Substitutions in an antibody Fv against a helix-turn-helix DNA binding domain protein

A tryptophan set in a loop stood out from the otherwise largely helical site on this target, a helix-turn-helix DNA binding domain protein. The binder was an antibody Fv. Every structure and outcome described here was computed, and none was measured.

Target sequence: MVSPMAPNAPTGLVRRMFALFHLGGVQQKRADRLAVASYVTWRRIGTTDDLTEADIKAIVATLEYWRFAGQIEYRCRRIAESMQEVSA

Starting Fv: VH: EVQLVQSGAEVKKPGASVKVSCKASGYTFTDHYIHWVRQAPGQGLEWIGGIDPEDGETYYRRKFQGRVTMTADTSTSTVYMELSSLRSEDTAVYYCAREPSDKEEKIGGLLYWGQGTLVTVSS VL: DVQVTQSPSSLSASVGDRVTITCRSSQSVPEGGDVVFLSWYLHKPGKAPQLLIYDASNRASGVPDRFSGSGSGTDFTLTISSLQPEDFATYYCLQEMTLPPTFGQGTKVEIK

Predicted structure:
């Protein structure tokens, strides 16, 4: 049984998640934002349709902290680069 | 040179509030976030929350939500942390700290710290 | 919350000894390989904490070469290659991989 993205996740929460991916510099490359989503949720996310409301809340909360700390772009880049290093 | 200078020690009774200040110098105050960390006697360090002085946006650890308020005064380059409904277990040394924010953002961790403020909550 | 547990809780050592402190997280980093936002601090009574290591293995500016950090997954290590008198302190790790950021409970290093 597959449990894709929560059917009733608040539109504002989903919109904020994608805004935070943009601030982290990972919105334009699907692989990069999925890498960040997987890192934050501690499970493999193959599509944003697989995100539950709890996953989206965790992503928003963590990226808000990184943004608040001035670290969102750095940490998102480190995660995205680490996925490329593993592939090489 | 980056410096964070905190207000002096406080003695409070249970149920009171305390407001600790942290005056920043040596950098552009609104460019860097300020975190608050405490250490109770015989305990380790505990992160409380933080504030972006540019717009006053805050983030608090859930256990302190509803009891902590952080504010910033850009005219004096000072952040404040107020903790209300004090309990004896709030007795601790409270620190403000700043992450490095090199424009390249290649350094993490809490690099700059205030000297600490002892808050004692006793009957 | 992701918990980090340090070991040992305390140790005694002589000047010149090699000291190893371990920080273990309750969960492994599942994606992103070896990306670890974990830092190490030195803390003396009456002084502010001092950042030693960030991102598990990078020395902060001005930190002596005798301090090094390593590890991945769940196990991270701070090593002091030759203990000096000024290294008598309590050491903490901090994880910033997930909210809230959490410190280890500390390791007190006592010099004989």
């Amino acid at each position: 049984m597959v449990s894709p993205m929560a059917p009733n996740a608040p539109t504002g929460l989903v919109r904020r998640m994608f805004a935070l991916f943009h601030l982290g510099g990972v919105q334009q490359k699907r692989a990069d934002r999925l890498a960040v989503a997987s890192y934050v949720t501690w499970r493999r996310i193959g599509t944003t349709d697989d995100l539950t409301e709890a996953d989206i809340k965790a992503i928003v909360a963590t990226l808000e902290y990184w943004r608040f700390a001035g670290q969102i772009e750095y940490r998102c880049r480190r995660i995205a680069e680490s996925m490329q290093e593993v592939s090489a | 040179e980056v410096q964070l200078v905190q207000s002096g020690a406080e003695v409070k009774k249970p149920g009171a509030s305390v407001k600790v200040s942290c005056k920043a110098s040596g950098y552009t105050f609104t460019d860097h976030y300020i975190h608050w960390v405490r250490q109770a006697p015989g305990q380790g360090l505990e992160w409380i929350g933080g504030i972006d002085p540019e717009d006053g946006e805050t983030y608090y650890r859930r256990k302190f939500q509803g009891r902590v308020t952080m504010t910033a005064d850009t005219s004096t380059s000072t952040v404040y942390m107020e903790l209300s409904s004090l309990r004896s277990e709030d007795t601790a040394v409270y620190y403000c700290a700043r992450e490095p924010s090199d424009k390249e953002e290649k350094i993490g961790g809490l690099l700059y710290w205030g000297q600490g403020t002892l808050v004692t909550v006793s009957s | 919350d992701v918990q980090v547990t340090q070991s040992p809780s305390s140790l005694s050592a002589s000047v010149g000894d090699r000291v190893t402190i371990t920080c273990r997280s309750s969960q492994s980093v599942p994606e992103g390989g070896d990306v670890v936002f974990l830092s190490w601090y030195l803390h003396k009574p009456g002084k502010a904490p001092q950042l030693l290591i960030y991102d598990a293995s990078n020395r902060a500016s001005g930190v002596p070469d005798r301090f090094s950090g390593s590890g991945s997954g769940t196990d991270f290590t701070l090593t002091i290659s030759s203990l000096q008198p000024e290294d008598f302190a309590t050491y903490y790790c901090l994880q910033e991989m997930t909210l809230p950021p959490t410190f280890g409970q500390g390791t007190k290093v006592e010099i004989k």

Binder residues carry the prefix HC (heavy chain) or LC (light chain), and residues without a prefix belong to the target. Numbering runs sequentially along each chain and follows no antibody scheme. Each variant was compared with the parent sequence, meaning the best design up to that point.

The first variant, HC E57D + LC P30Q, shortened an acidic side chain in CDR-H2 and replaced a proline in CDR-L1. The starting Fv had no reliable placement on the target, so neither old residue had assignable contacts. Predicted binding was weaker. The variant's placement was also uncertain, leaving the loss unexplained, and the start remained the parent sequence.

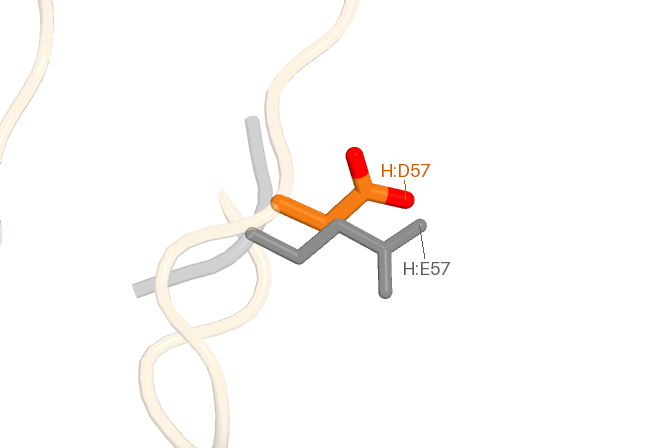
HC E57D with the old binder laid onto the new pose; close-ups show old side chains in gray, new ones in orange and target residues in blue, though none was near enough to draw here. These views use one predicted model apiece and draw its polar contacts as dashes; a bond that most other predictions lack is treated as absent in the text.

HC E99Y + HC G108N changed two CDR-H3 residues, again without known contacts. This pair outperformed the start in silico and became the parent sequence. The Fv now took a defined position, in which HC Y99 hydrogen-bonded to Y65 and lay against A69 and Q71, while HC N108 touched Y74 and hydrogen-bonded to R75. An aromatic ring and an added amide plausibly gave the loop more surface to fit against the helices, but their contributions could not be separated.

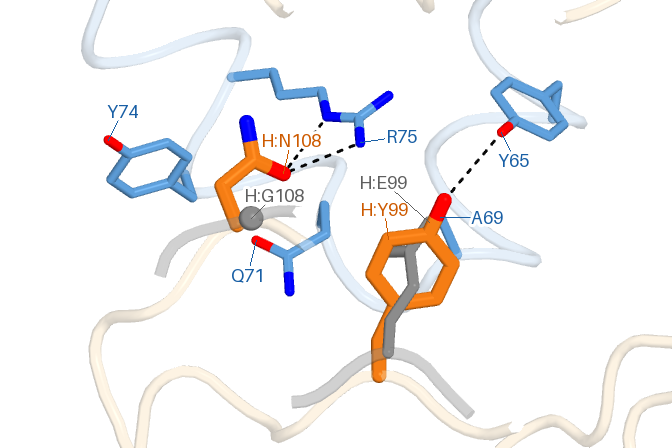
HC E99Y + HC G108N with Y65, A69, Q71, Y74 and R75.

LC E96Q neutralized a CDR-L3 glutamate that rested against Y65 and R75, forming a hydrogen bond with the first and a salt bridge with the second. The result was a large predicted loss, and the glutamate stayed. No dependable pose emerged. Because glutamine has nearly the same size and shape, the missing negative charge opposite R75 was the likely cause.

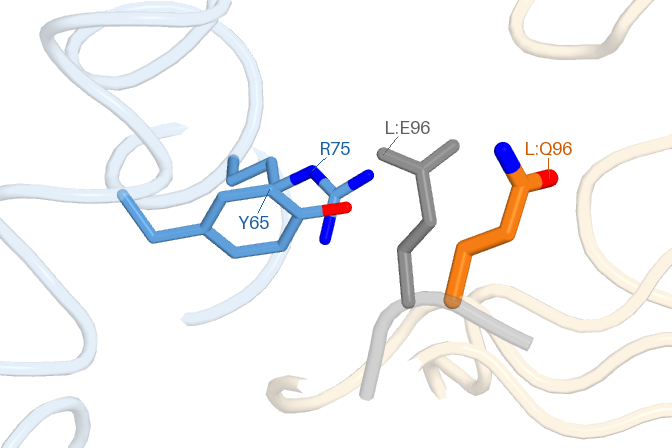
LC E96Q with Y65 and R75.

In HC I107F + LC P101E, the old CDR-H3 isoleucine only grazed Q71, whereas the CDR-L3 proline sat against Y65. Predicted affinity was lower, and neither substitution was kept. HC F107 still only grazed Q71, and LC E101 hydrogen-bonded to Y65. Backbone hydrogen bonds to G70 and R75 appeared elsewhere, but HC H35 lost F68 and HC W47 lost Y65. The new polar contacts perhaps failed to repay the lost packing around these two rings.

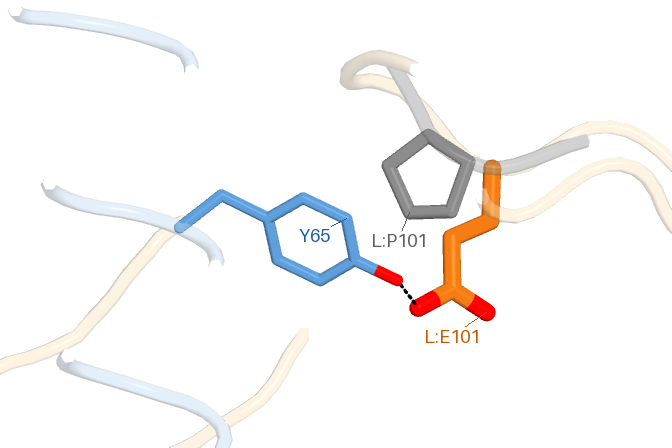
LC P101E beside Y65.

HC Y33W + HC Y99F exchanged two tyrosines for other aromatics. HC Y33, in CDR-H1, lay along R67 through G70 and hydrogen-bonded to the R67 backbone, while HC Y99 bonded to Y65 and touched A69 and Q71. The variant underperformed in silico and was dropped. It could not be placed reliably. Removing the hydroxyls may have mattered, as may the bulk of tryptophan.

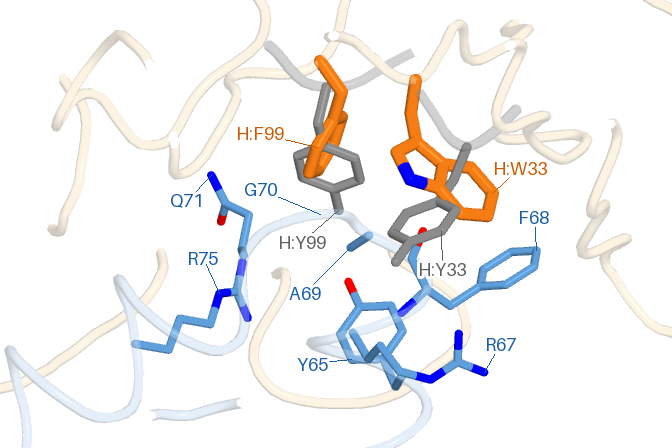
HC Y33W + HC Y99F with Y65, R67, F68, A69, G70 and Q71.

LC P30T replaced the CDR-L1 proline that rested on W42, the loop tryptophan. Predicted binding was far weaker, so the proline remained. The model offered no trustworthy contacts. Proline both restricts a backbone and fits well against aromatic rings, and threonine probably served neither role as well.

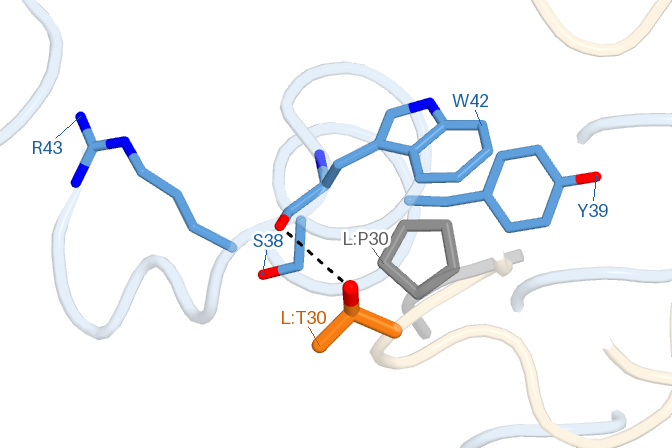
LC P30T with S38, Y39, W42 and R43.

LC E96D kept the charge of the glutamate that met Y65 and R75 but shortened it by one carbon. This variant was predicted to bind more weakly and was set aside. Aspartate retained the salt bridge and the Y65 packing, with backbone hydrogen bonds to both residues. HC Y33 gained a bond to R67 but left G70, HC H35 lost its bond to F68, and HC W47 came off Y65. The shorter reach may have shifted the whole Fv.

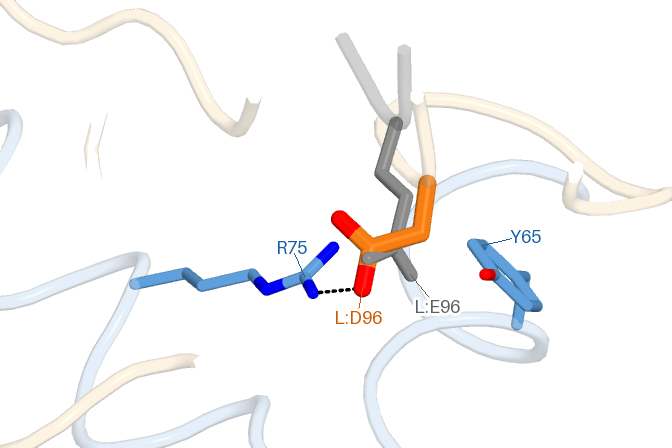
LC E96D with Y65 and R75.

LC E31T + LC F37Y + LC M97G altered two peripheral residues and one well surrounded one. LC E31 brushed R44 and M83, LC M97 brushed Y39, and LC F37 of CDR-L1 nestled among Y39, W66, R75 and I79. Predicted affinity was much lower, and the parent sequence stood. No pose was secure. An extra hydroxyl in the largely nonpolar surroundings of LC F37 was a plausible cause, though it was not tested alone.

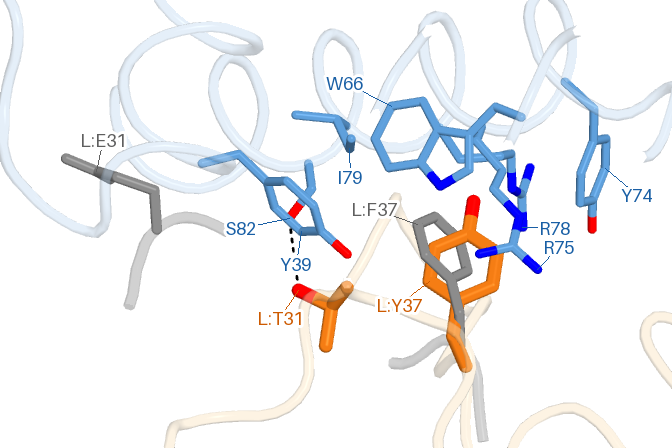
LC F37Y + LC E31T with Y39, W66, R75, R78, I79 and S82.

HC N108G + LC G32D + LC M97N removed the side chain that met Y74 and R75, and changed a CDR-L1 glycine skimming S82 and M83 along with the methionine near Y39. A predicted loss followed, and none of the three was retained. With the placement uncertain, losing the CDR-H3 contacts was only one possible explanation.

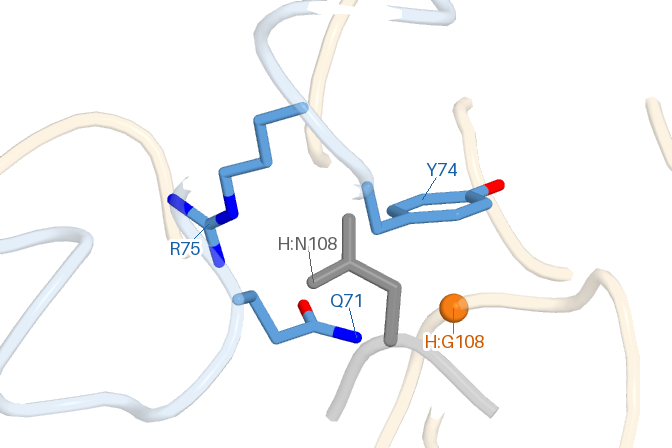
HC N108G with Q71, Y74 and R75.

HC I51N + LC G32A + LC E96D combined substitutions at a CDR-H2 isoleucine on the fringe of F68, the glycine near S82 and M83, and the glutamate paired with R75. It underperformed by a wide margin in silico and was discarded, having yielded no reliable pose. LC E96D alone had cost less, suggesting that one or both companions added to the loss.

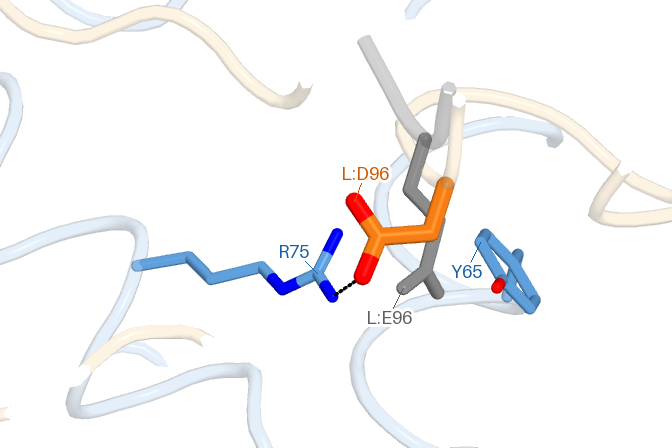
LC E96D, within the triple substitution, with Y65 and R75.

LC L99G removed a CDR-L3 side chain that leaned on A61, T62 and Y65. Predicted binding was far stronger, and this variant became the parent sequence. The glycine backbone hydrogen-bonded to T62. Elsewhere, HC Y99 gained a bond to R75, HC Y33 moved from R67 to bond with the F68 backbone, and HC H35 traded its F68 bond for contact with Y65. The leucine had probably held the loop away from the helix, a reminder that a side chain can make contacts and still be in the way.

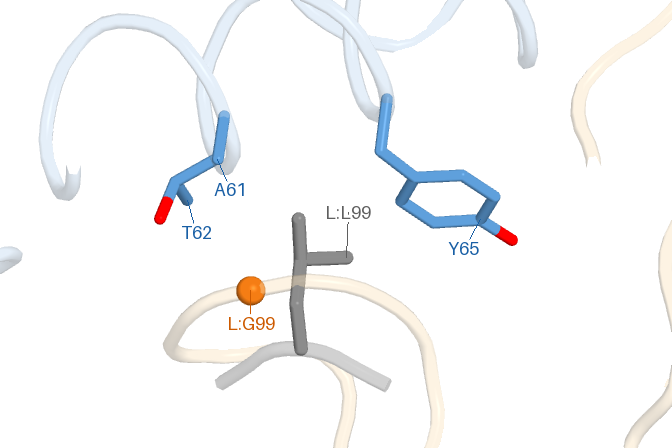
LC L99G with A61, T62 and Y65.

HC Y33E + HC Y59F changed two tyrosines around F68. HC Y33 touched F68 and A69 and bonded to the backbones of F68 and G70. HC Y59, in CDR-H2, bonded to the A61 backbone and lay against E64, Y65 and F68. The pair was predicted to bind far more weakly and was not carried forward. Its contacts could not be assigned, but losing a ring at one position and a hydroxyl at the other could have loosened this patch.

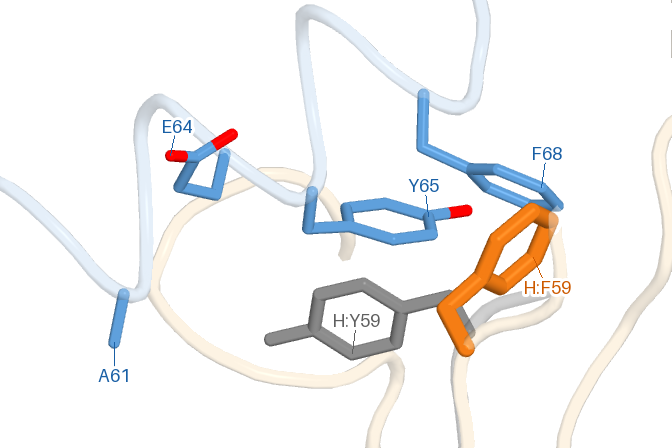
HC Y59F, with the variant laid onto the earlier design's pose, beside A61, E64, Y65 and F68.

LC E96D was then tried alongside the retained LC G99, where the glutamate held Y65 and R75 and also made backbone hydrogen bonds to W66 and R75. Predicted affinity was again lower, and glutamate was kept. Aspartate preserved its salt bridge and backbone bond with R75 but lost Y65 and W66, while LC T98 picked up V40. Length therefore seemed to matter as well as charge.

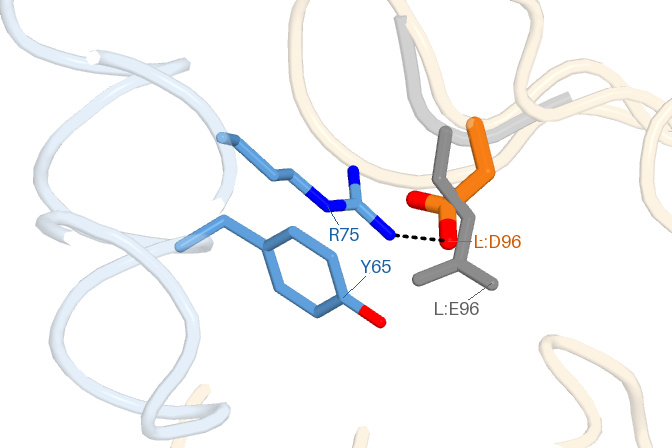
LC E96D in the LC G99 background, with Y65 and R75.

HC N108G + LC V35R replaced the asparagine, now bonded to Q71, and a CDR-L1 valine that touched R78 and I79 and bonded through its backbone to Y39. The predicted loss was large, leaving the parent sequence unchanged. HC G108 scarcely reached R75. LC R35 lay against Y39 and W42 and bonded to the S38 and Y39 backbones, while HC K106 gained Y74 and LC T98 gained W42. These additions apparently could not replace the contacts with Q71, R78 and I79, although either substitution could have been responsible.

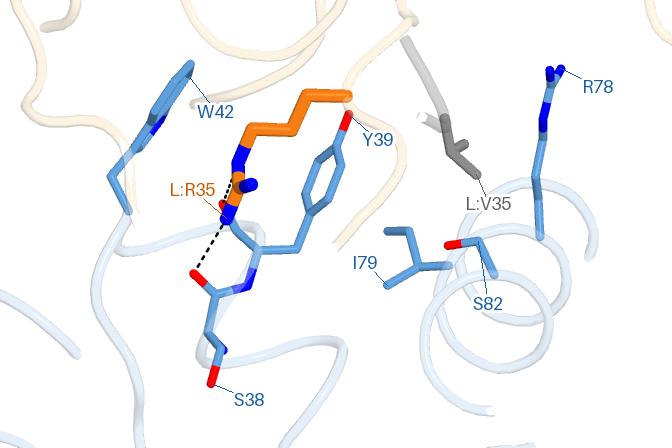
LC V35R with S38, Y39, W42, R78, I79 and S82.

HC G50P + HC N108T + LC E31N changed a CDR-H2 glycine that hardly met F68, the asparagine bonded to Q71, and a CDR-L1 glutamate that now touched S38 and formed a salt bridge with R44. The trio brought a large predicted gain and was kept. HC P50 pressed against F68, HC T108 against Y74 and R75, and LC N31 against M83, with a hydrogen bond to S82. HC H35 regained F68 and HC Y59 packed against A61, whereas HC Y33 lost its F68 bond and A69 contact, and HC Y99 its R75 bond. Closer packing along the helices was a reasonable explanation, but no single substitution could be credited.

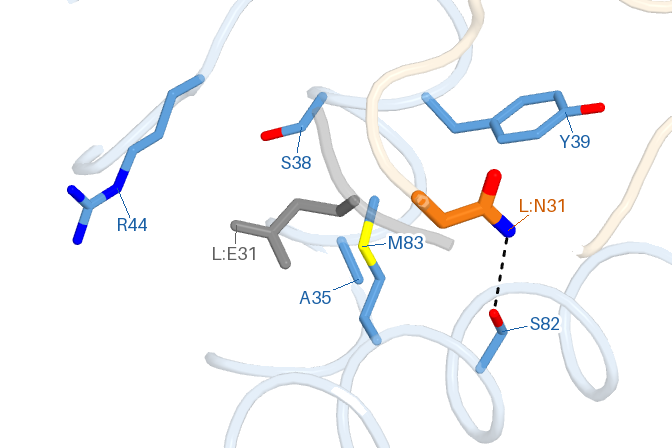
LC E31N with S38, Y39, R44, S82 and M83.

That variant was the best design overall, with far higher predicted affinity than the start and a confidently modelled interface. It differed from the start by HC G50P + HC E99Y + HC G108T + LC E31N + LC L99G.

Final Fv: VH: EVQLVQSGAEVKKPGASVKVSCKASGYTFTDHYIHWVRQAPGQGLEWIGPIDPEDGETYYRRKFQGRVTMTADTSTSTVYMELSSLRSEDTAVYYCARYPSDKEEKITGLLYWGQGTLVTVSS VL: DVQVTQSPSSLSASVGDRVTITCRSSQSVPNGGDVVFLSWYLHKPGKAPQLLIYDASNRASGVPDRFSGSGSGTDFTLTISSLQPEDFATYYCLQEMTGPPTFGQGTKVEIK

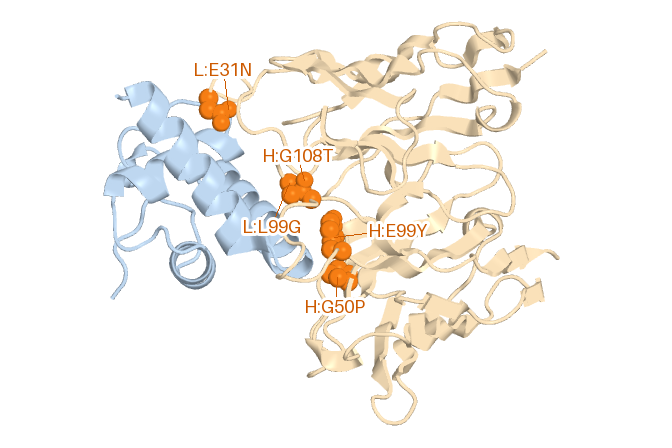
The whole final complex, with the target in pale blue, the binder in pale orange and side chains that differ from the start as orange spheres.

The predictions favored a binder that covered the target's aromatic rings and met its arginines with acids. Single substitutions gave the clearest evidence, supporting LC E96 opposite R75, LC P30 against W42 and the tiny LC G99 beside T62. In the final model, LC V35 and LC F37 supplied nonpolar contact with Y39 and I79, while HC Y33, HC H35, HC P50 and HC Y59 surrounded F68, and HC W47 and LC P101 helped cover Y65. HC E57 paired with R67, and LC D55 with R78. HC P50, HC Y99, HC T108 and LC N31 were favored only as parts of combinations.

The predictions disfavored neutralizing or shortening LC E96, exchanging LC P30 for threonine, and keeping a bulky leucine at LC position 99. Less certainly, since these substitutions came in groups, they also argued against replacing the heavy-chain interface tyrosines, returning HC position 108 to glycine, or adding polarity at LC V35, LC F37 or LC P101.